Designing an antibody Fv against a bacterial glutaredoxin domain-containing protein

Target sequence: MIYLYSKPNCPKCEARYVELDTQGVDYEVRDARRLEGGLPVDDLDAIDREAHVQLNMNNMELPVEVQVD

Starting heavy and light chains, each numbered sequentially: VH: QVQLQQSGAELMNPGASVKISCKSTGYTFKYVSIEWVKQRPGHGLEWMGEILPRHGLINHNEKFKGKAIFTADASSNTAYMELSSLTSEDSAVYYCARKDILDNGALEYWGQGTLVTVSA VL: DVLMTQTPLSLPVSLGDQASISCRSSQTLLNDDGDNILEWYLQKPGQSPKLLIYKASERYSGVPDRVSGSGSGTDFTLKISRVEAEDLGVYYCFQTLHDPFTFGGGTKLEIK

Predicted complex (target, then binder):
């Protein structure tokens, strides 16, 4: 299961939707802006926290993905 | 043929809430957003925000955050806008419009508009 | 917010005239791919707006070739080479490169 962190008006994010859909890969989209400090820490789950780490490693560029086995 | 059908005109009391629907028919779409546009009598167009129905992503014009709530039901191809705490400033025609996010990115299809009148 | 300034506010014409409408943005509308993310819409009285031009210069399907758009960056123009009655109404420019998306104030094309 892939969790794709995206936002509106993000061309790279939109291209990723098409790639995953074409490959027949199941994914769930989450609003990446939830990682920008607008939510209490208790509202973030383990997937959100991993996505935040990956976002920082990716120079704050979207999209980012978390694979959950 | 693509068509956006909006719910009918509403006459509302101050302080009430109203929910406007926008149903898309005729065209299969995975990659669209529904835009909401306000037009007060004698005024220009004002973008309120958008929702990407498939993924539930929402982008507000900050001016309307707290006034307008956007939702969508992808299974029925219907988007909704709810306006709360109505005042005379909310009396307007509200349009929905559809944008294909992977194509020209423009508002190709518009609903017919929904007149909301808030009594004095 | 990106300010979209249209001039003139009102443009009185005779049928058959040329018409020219300006739209200027407070920020560049040129994206990383070299496209100008600027659209033109016409709203006739009692009707929804209709798309005319996208990416500053691309005519939407069904729009006559007497209607054209030009410009780049912050300075854009819509031209109608021979105004017909069906061209009358209010023209809006619209940008979707920067959040929030913003319309120009409108230009009313009307008969003298």
């Amino acid at each position: 299961m892939i969790y794709l962190y995206s936002k509106p008006n993000c061309p790279k994010c939109e291209a990723r939707y098409v790639e995953l859909d074409t490959q027949g890969v199941d994914y769930e989209v989450r609003d990446a802006r939830r990682l920008e400090g607008g939510l209490p820490v208790d509202d973030l789950d383990a997937i959100d926290r991993e996505a935040h780490v990956q976002l920082n490693m990716n120079n704050m560029e979207l999209p980012v993905e978390v694979q959950v086995d | 043929q693509v068509q956006l059908q909006q719910s009918g005109a509403e006459l509302m009391n101050p302080g009430a809430s109203v929910k406007i629907s926008c149903k898309s028919t005729g065209y299969t779409f995975k990659y669209v957003s529904i835009e909401w546009v306000k037009q007060r009598p004698g005024h220009g167009l004002e973008w309120m925000g958008e929702i990407l129905p498939r993924h539930g992503l929402i982008n507000h014009n900050e001016k309307f955050k707290g006034k307008a709530i956007f939702t969508a039901d992808a299974s029925s191809n219907t988007a909704y806008m709810e306006l709360s705490s109505l005042t005379s400033e909310d009396s307007a025609v509200y349009y929905c419009a559809r944008k294909d996010i992977l194509d020209n990115g423009a508002l190709e299809y518009w609903g017919q508009g929904t007149l909301v009148t808030v009594s004095a | 917010d990106v300010l979209m300034t249209q001039t003139p506010l009102s443009l009185p014409v005779s049928l058959g005239d040329q018409a020219s409408i300006s739209c200027r943005s407070s920020q560049t509308l040129l994206n990383d791919d070299g496209d100008n993310i600027l659209e033109w819409y016409l709203q006739k009285p009692g009707q929804s707006p209709k798309l005319l031009i996208y990416k500053a210069s691309e005519r939407y399907s069904g729009v006559p070739d007497r209607v054209s758009g030009s410009g780049s960056g912050t300075d854009f123009t819509l031209k109608i080479s021979r105004v017909e009655a069906e061209d009358l109404g209010v023209y809006y420019c619209f940008q979707t490169l920067h959040d929030p998306f913003t319309f120009g104030g409108g230009t009313k094309l009307e008969i003298k």

All structures and binding effects described here are computed, not measured.

1. What happens when the starting design, our first parent, takes heavy Y31R with light T96V, D99Y and F101L? Prediction: binding is much weaker. In the parent, heavy Tyr31 packs against target Val18 and hydrogen-bonds to Asp21, while the three light residues lie against or near target Asn9. The variant has no reliable pose, and no single mutation can be blamed.

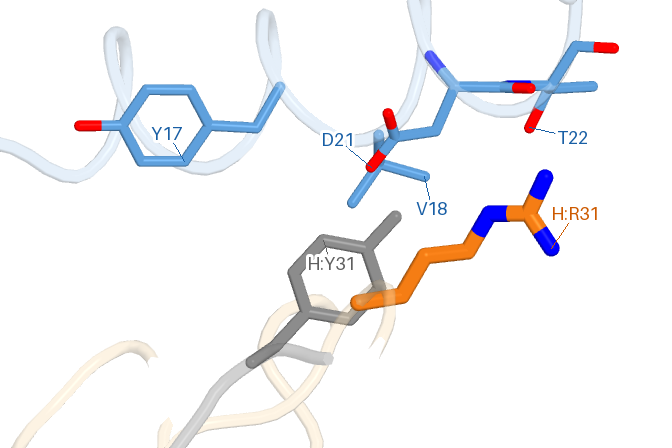
Heavy Y31R near target Val18 and Asp21, with the old side chain gray, the new one orange and target residues blue. Each close-up shows one of several predicted models, with close polar atoms joined by dashes; the text counts only contacts that most of the models share.

2. How do heavy L57F and light T96D fare together? Prediction: they destabilize the complex. Heavy Leu57, in CDR-H2, nestles among target Ser6, Lys7, Pro8, Val29 and Asp31, while light Thr96 grazes Asn9. A ring might crowd the first site, or a charge disturb the second, but the new pose is too uncertain to tell.

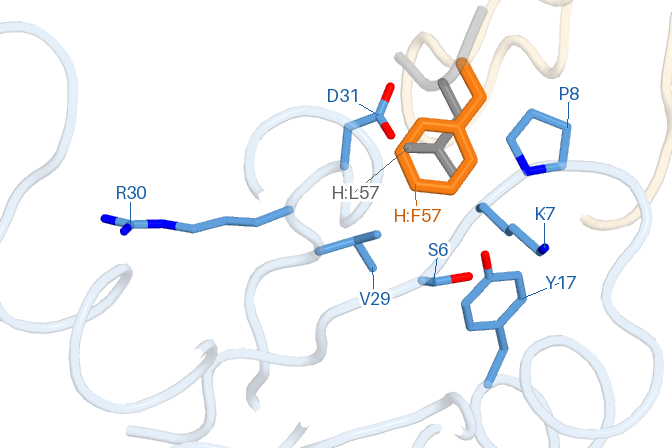
Heavy L57F among target Ser6, Lys7, Pro8, Val29 and Asp31.

3. What about heavy L57T with light F101S? Prediction: this design is a far weaker binder. Both mutations shrink a hydrophobic side chain and add a hydroxyl, which may sacrifice the packing around target Pro8 and Asn9. No dependable pose emerges to check this.

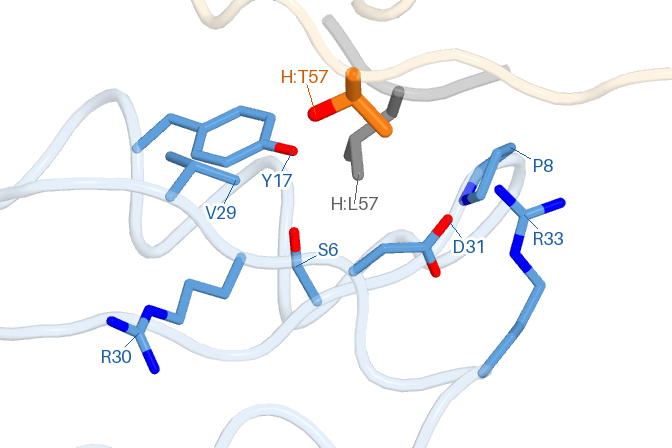
Heavy L57T near target Ser6, Pro8, Val29 and Asp31.

4. What does heavy L57Y do alone? Prediction: it greatly reduces affinity. The model cannot place the binder with confidence, but this time one mutation is responsible. Tyrosine may be too bulky and rigid for the space leucine fills.

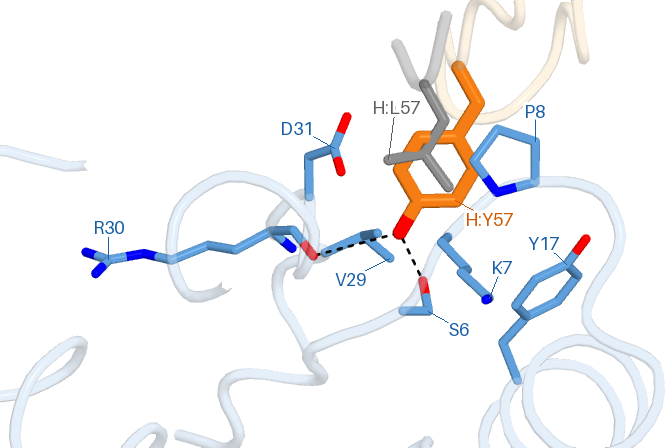
Heavy L57Y beside target Lys7, Pro8, Val29 and Asp31.

5. And the smaller side chain of heavy L57A? Prediction: binding is again much weaker, with no settled pose. Alanine probably cannot span the surface from target Pro8 to Val29. Together with design 4, this suggests that the site needs something of leucine's size and shape.

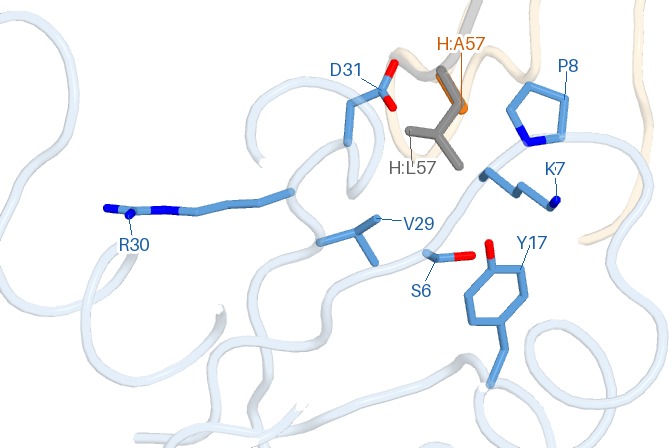
Heavy L57A, laid onto the parent's pose, near target Pro8, Val29 and Asp31.

6. What follows from heavy L102T and G105R in CDR-H3? Prediction: the pair enhances affinity, and this design becomes the parent. Heavy Leu102 packs against target Glu14 and Val18, whereas threonine only brushes Val18. Heavy Gly105 has no lasting contact, but arginine lies against target Pro11 and forms a salt bridge with Glu14. That charge pairing plausibly outweighs the lost packing, though neither mutation is tested alone.

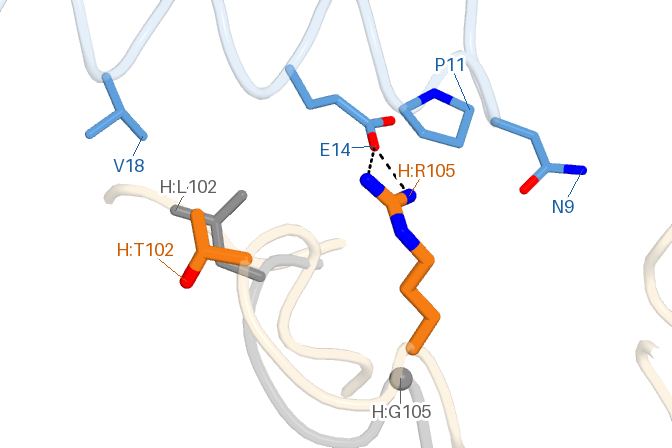
Heavy G105R and L102T with target Asn9, Pro11, Glu14 and Val18.

7. How does heavy H55Y affect the complex? Prediction: it stabilizes it, and is carried forward. In the current parent, heavy His55 packs against target Tyr17, Tyr27 and Val29. Tyrosine keeps these contacts and adds a hydrogen bond to Tyr27. Its larger ring and hydroxyl seem to suit this aromatic, largely hydrophobic patch.

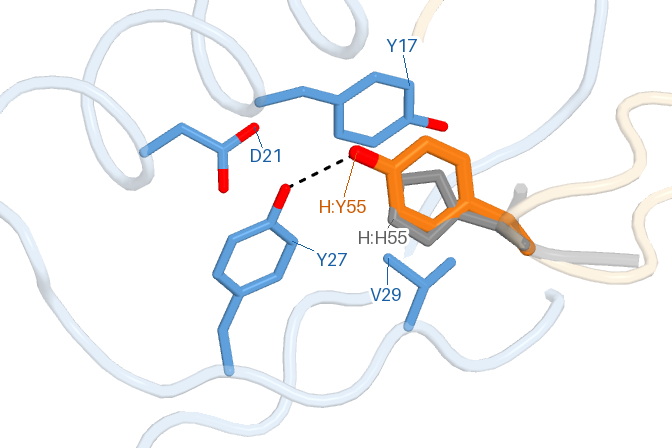
Heavy H55Y beside target Tyr17, Tyr27 and Val29.

8. What if heavy L52K, Y55W, I58Y and R105Q come together? Prediction: binding is weaker. Heavy Lys52 gains a salt bridge to target Glu14, where leucine only grazed Pro8, but heavy Gln105 gives up arginine's bridge to the same residue. Heavy Trp55 loses both the packing and the hydrogen bond with target Tyr27, while heavy Tyr58 keeps the backbone bond to Arg33. Either loss could contribute.

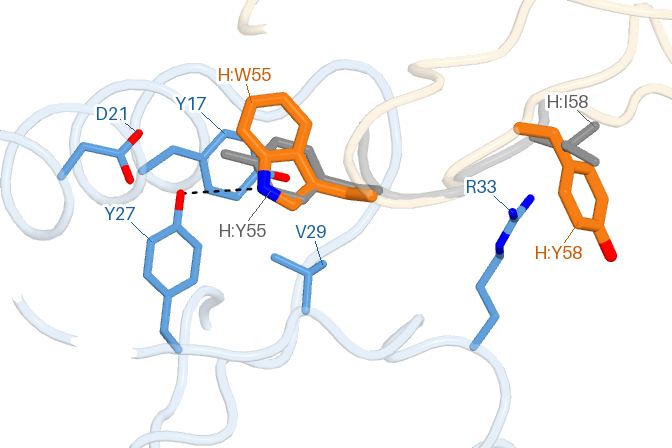
Heavy Y55W and I58Y with target Tyr17, Tyr27, Val29 and Arg33.

9. Where do heavy Y31E and N59F lead? Prediction: to a weaker binder. Heavy Glu31 loses tyrosine's hold on target Tyr17, Val18 and Asp21, and may be repelled by that aspartate. Heavy Phe59 extends asparagine's contact with target Pro8 to Ser6 and Lys7, but the pose shifts, and heavy Tyr55 parts from Tyr27 and Val29.

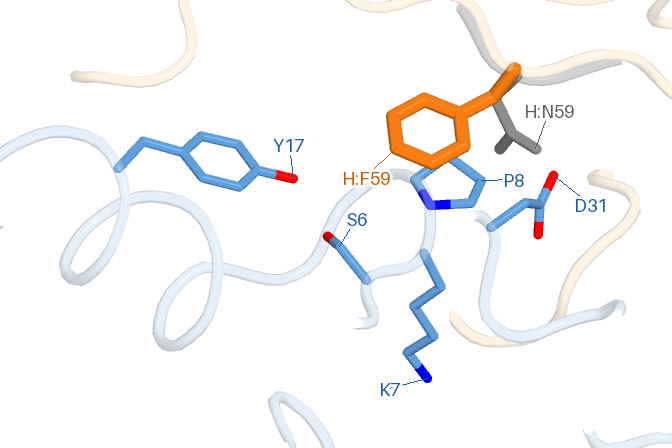
Heavy N59F near target Ser6, Lys7 and Pro8, with the parent laid onto the new pose.

10. How do heavy Y55F, L57A and T102S fare with light L97V? Prediction: they strongly destabilize the complex. Heavy Phe55 keeps its packing but lacks the hydroxyl that bonds to target Tyr27. Heavy Ala57 retains only a faint contact with Pro8, and the other two positions remain marginal. Design 5 makes the loss of leucine the leading suspect.

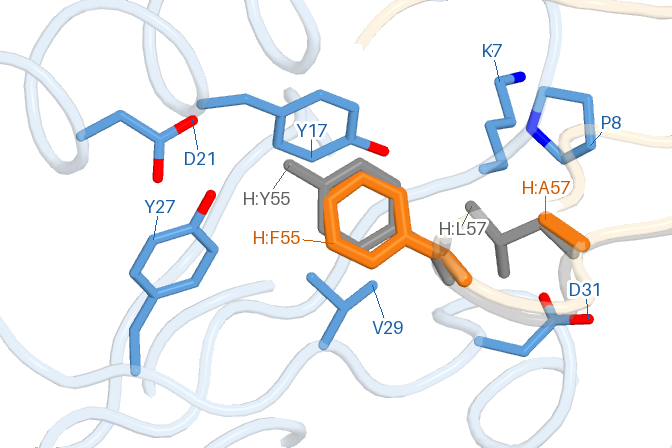
Heavy Y55F and L57A with target Pro8, Tyr17, Tyr27, Val29 and Asp31.

11. What does heavy I58Y do by itself? Prediction: affinity is about the same, and the parent stays. The hydrogen bond to target Arg33 uses the backbone, which may explain why the side chain can change. New contacts, from heavy Glu50 to Pro8 and heavy Asn59 to Arg33, bring no clear gain.

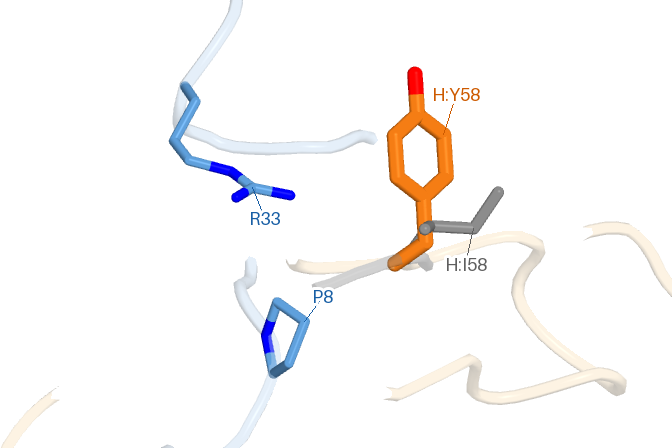
Heavy I58Y with target Pro8 and Arg33.

12. And light F101L by itself? Prediction: binding is essentially unchanged, so it is not adopted here. Phenylalanine packs against target Asn9, while leucine hardly reaches it, and heavy Glu50 picks up a contact with Pro8. The ring appears dispensable.

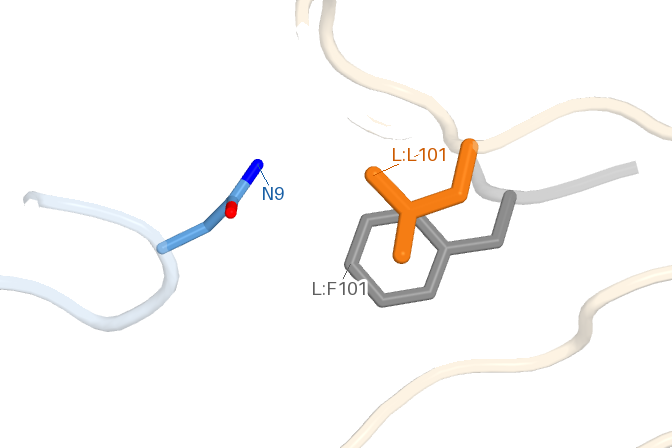
Light F101L beside target Asn9.

13. What comes of heavy Y55V with I101Y? Prediction: affinity holds about level, and the parent stays. Heavy Val55 keeps target Tyr17 and Val29 but loses Tyr27. Heavy Tyr101 packs against Glu14 and Tyr17, as isoleucine does, and heavy Tyr31 adds packing against Asp21. One mutation may offset the other, but the contacts leave this unresolved.

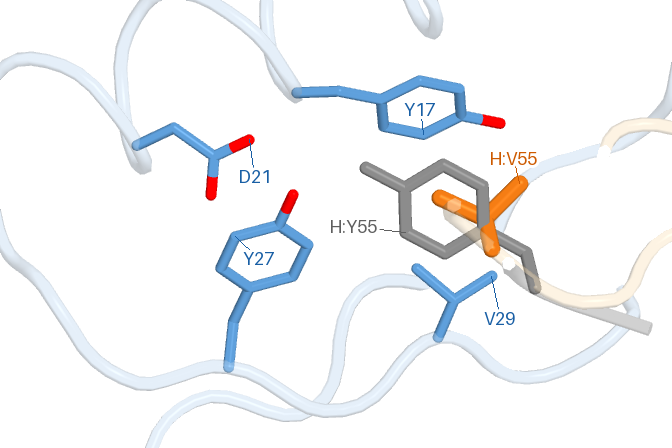
Heavy Y55V near target Tyr17, Tyr27 and Val29.

14. What happens when heavy I58Y, N59E and I101L join light F101L? Prediction: binding is stronger, making this the new parent. Heavy Tyr58 now packs against target Arg33 as well as bonding to it, heavy Glu59 stays on Pro8, and heavy Leu101 keeps Glu14 but releases Tyr17. Light Leu101 only skims Asn9. Elsewhere, heavy Glu50 meets Pro8, heavy Leu52 meets Tyr17, and light Asp99 hydrogen-bonds to Asn9. Since I58Y and F101L are each neutral alone, the gain may come from the other two mutations or from the combination.

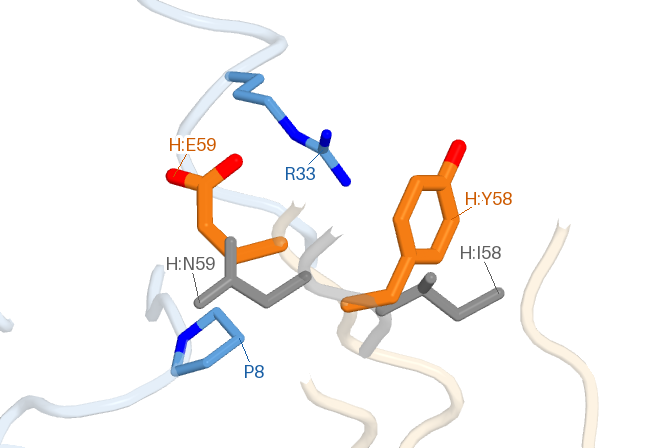
Heavy I58Y and N59E with target Pro8 and Arg33.

15. What does heavy L55 offer in place of tyrosine, as Y55L? Prediction: affinity falls sharply. Leucine still touches target Tyr17 and Val29 but loses both interactions with Tyr27. Heavy Leu52 also leaves Tyr17, and heavy Tyr58 stops packing against Arg33. Valine is tolerated in design 13, so the cost of losing tyrosine seems to depend on the replacement and its surroundings.

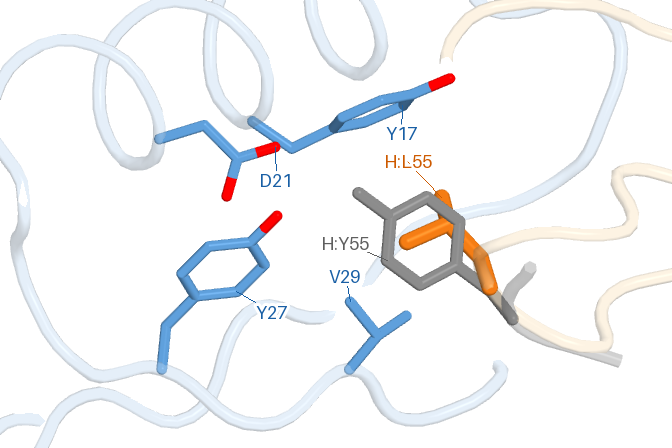
Heavy Y55L near target Tyr17, Tyr27 and Val29.

Design 14 is the best overall, with a confidently modelled interface and much stronger predicted binding than the start. It carries heavy H55Y, I58Y, N59E, I101L, L102T and G105R, plus light F101L.

Final sequences: VH: QVQLQQSGAELMNPGASVKISCKSTGYTFKYVSIEWVKQRPGHGLEWMGEILPRYGLYEHNEKFKGKAIFTADASSNTAYMELSSLTSEDSAVYYCARKDLTDNRALEYWGQGTLVTVSA VL: DVLMTQTPLSLPVSLGDQASISCRSSQTLLNDDGDNILEWYLQKPGQSPKLLIYKASERYSGVPDRVSGSGSGTDFTLKISRVEAEDLGVYYCFQTLHDPLTFGGGTKLEIK

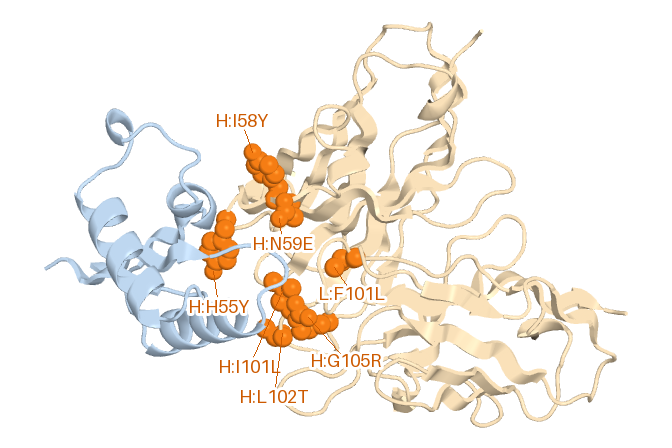
The final complex, with the target pale blue, the binder pale orange and side chains that differ from the start as orange spheres.

The predictions favor an interface led by the heavy chain: leucine at 57 between target Pro8 and Val29, tyrosine at 55 packing against and bonding to Tyr27, and arginine at 105 paired with Glu14. Heavy Tyr31 and Arg54 both engage target Asp21, and the backbone of heavy 58 holds Arg33. Light Thr96 and Asp99 add hydrogen bonds to target Asn9.

Heavy 58 accepts isoleucine or tyrosine, and light 101 phenylalanine or leucine. The predictions argue against a larger or smaller side chain at heavy 57 and against leucine at heavy 55. With less certainty, because these changes come with others, they also disfavor an acid at heavy 31 and removing the positive charge at heavy 105.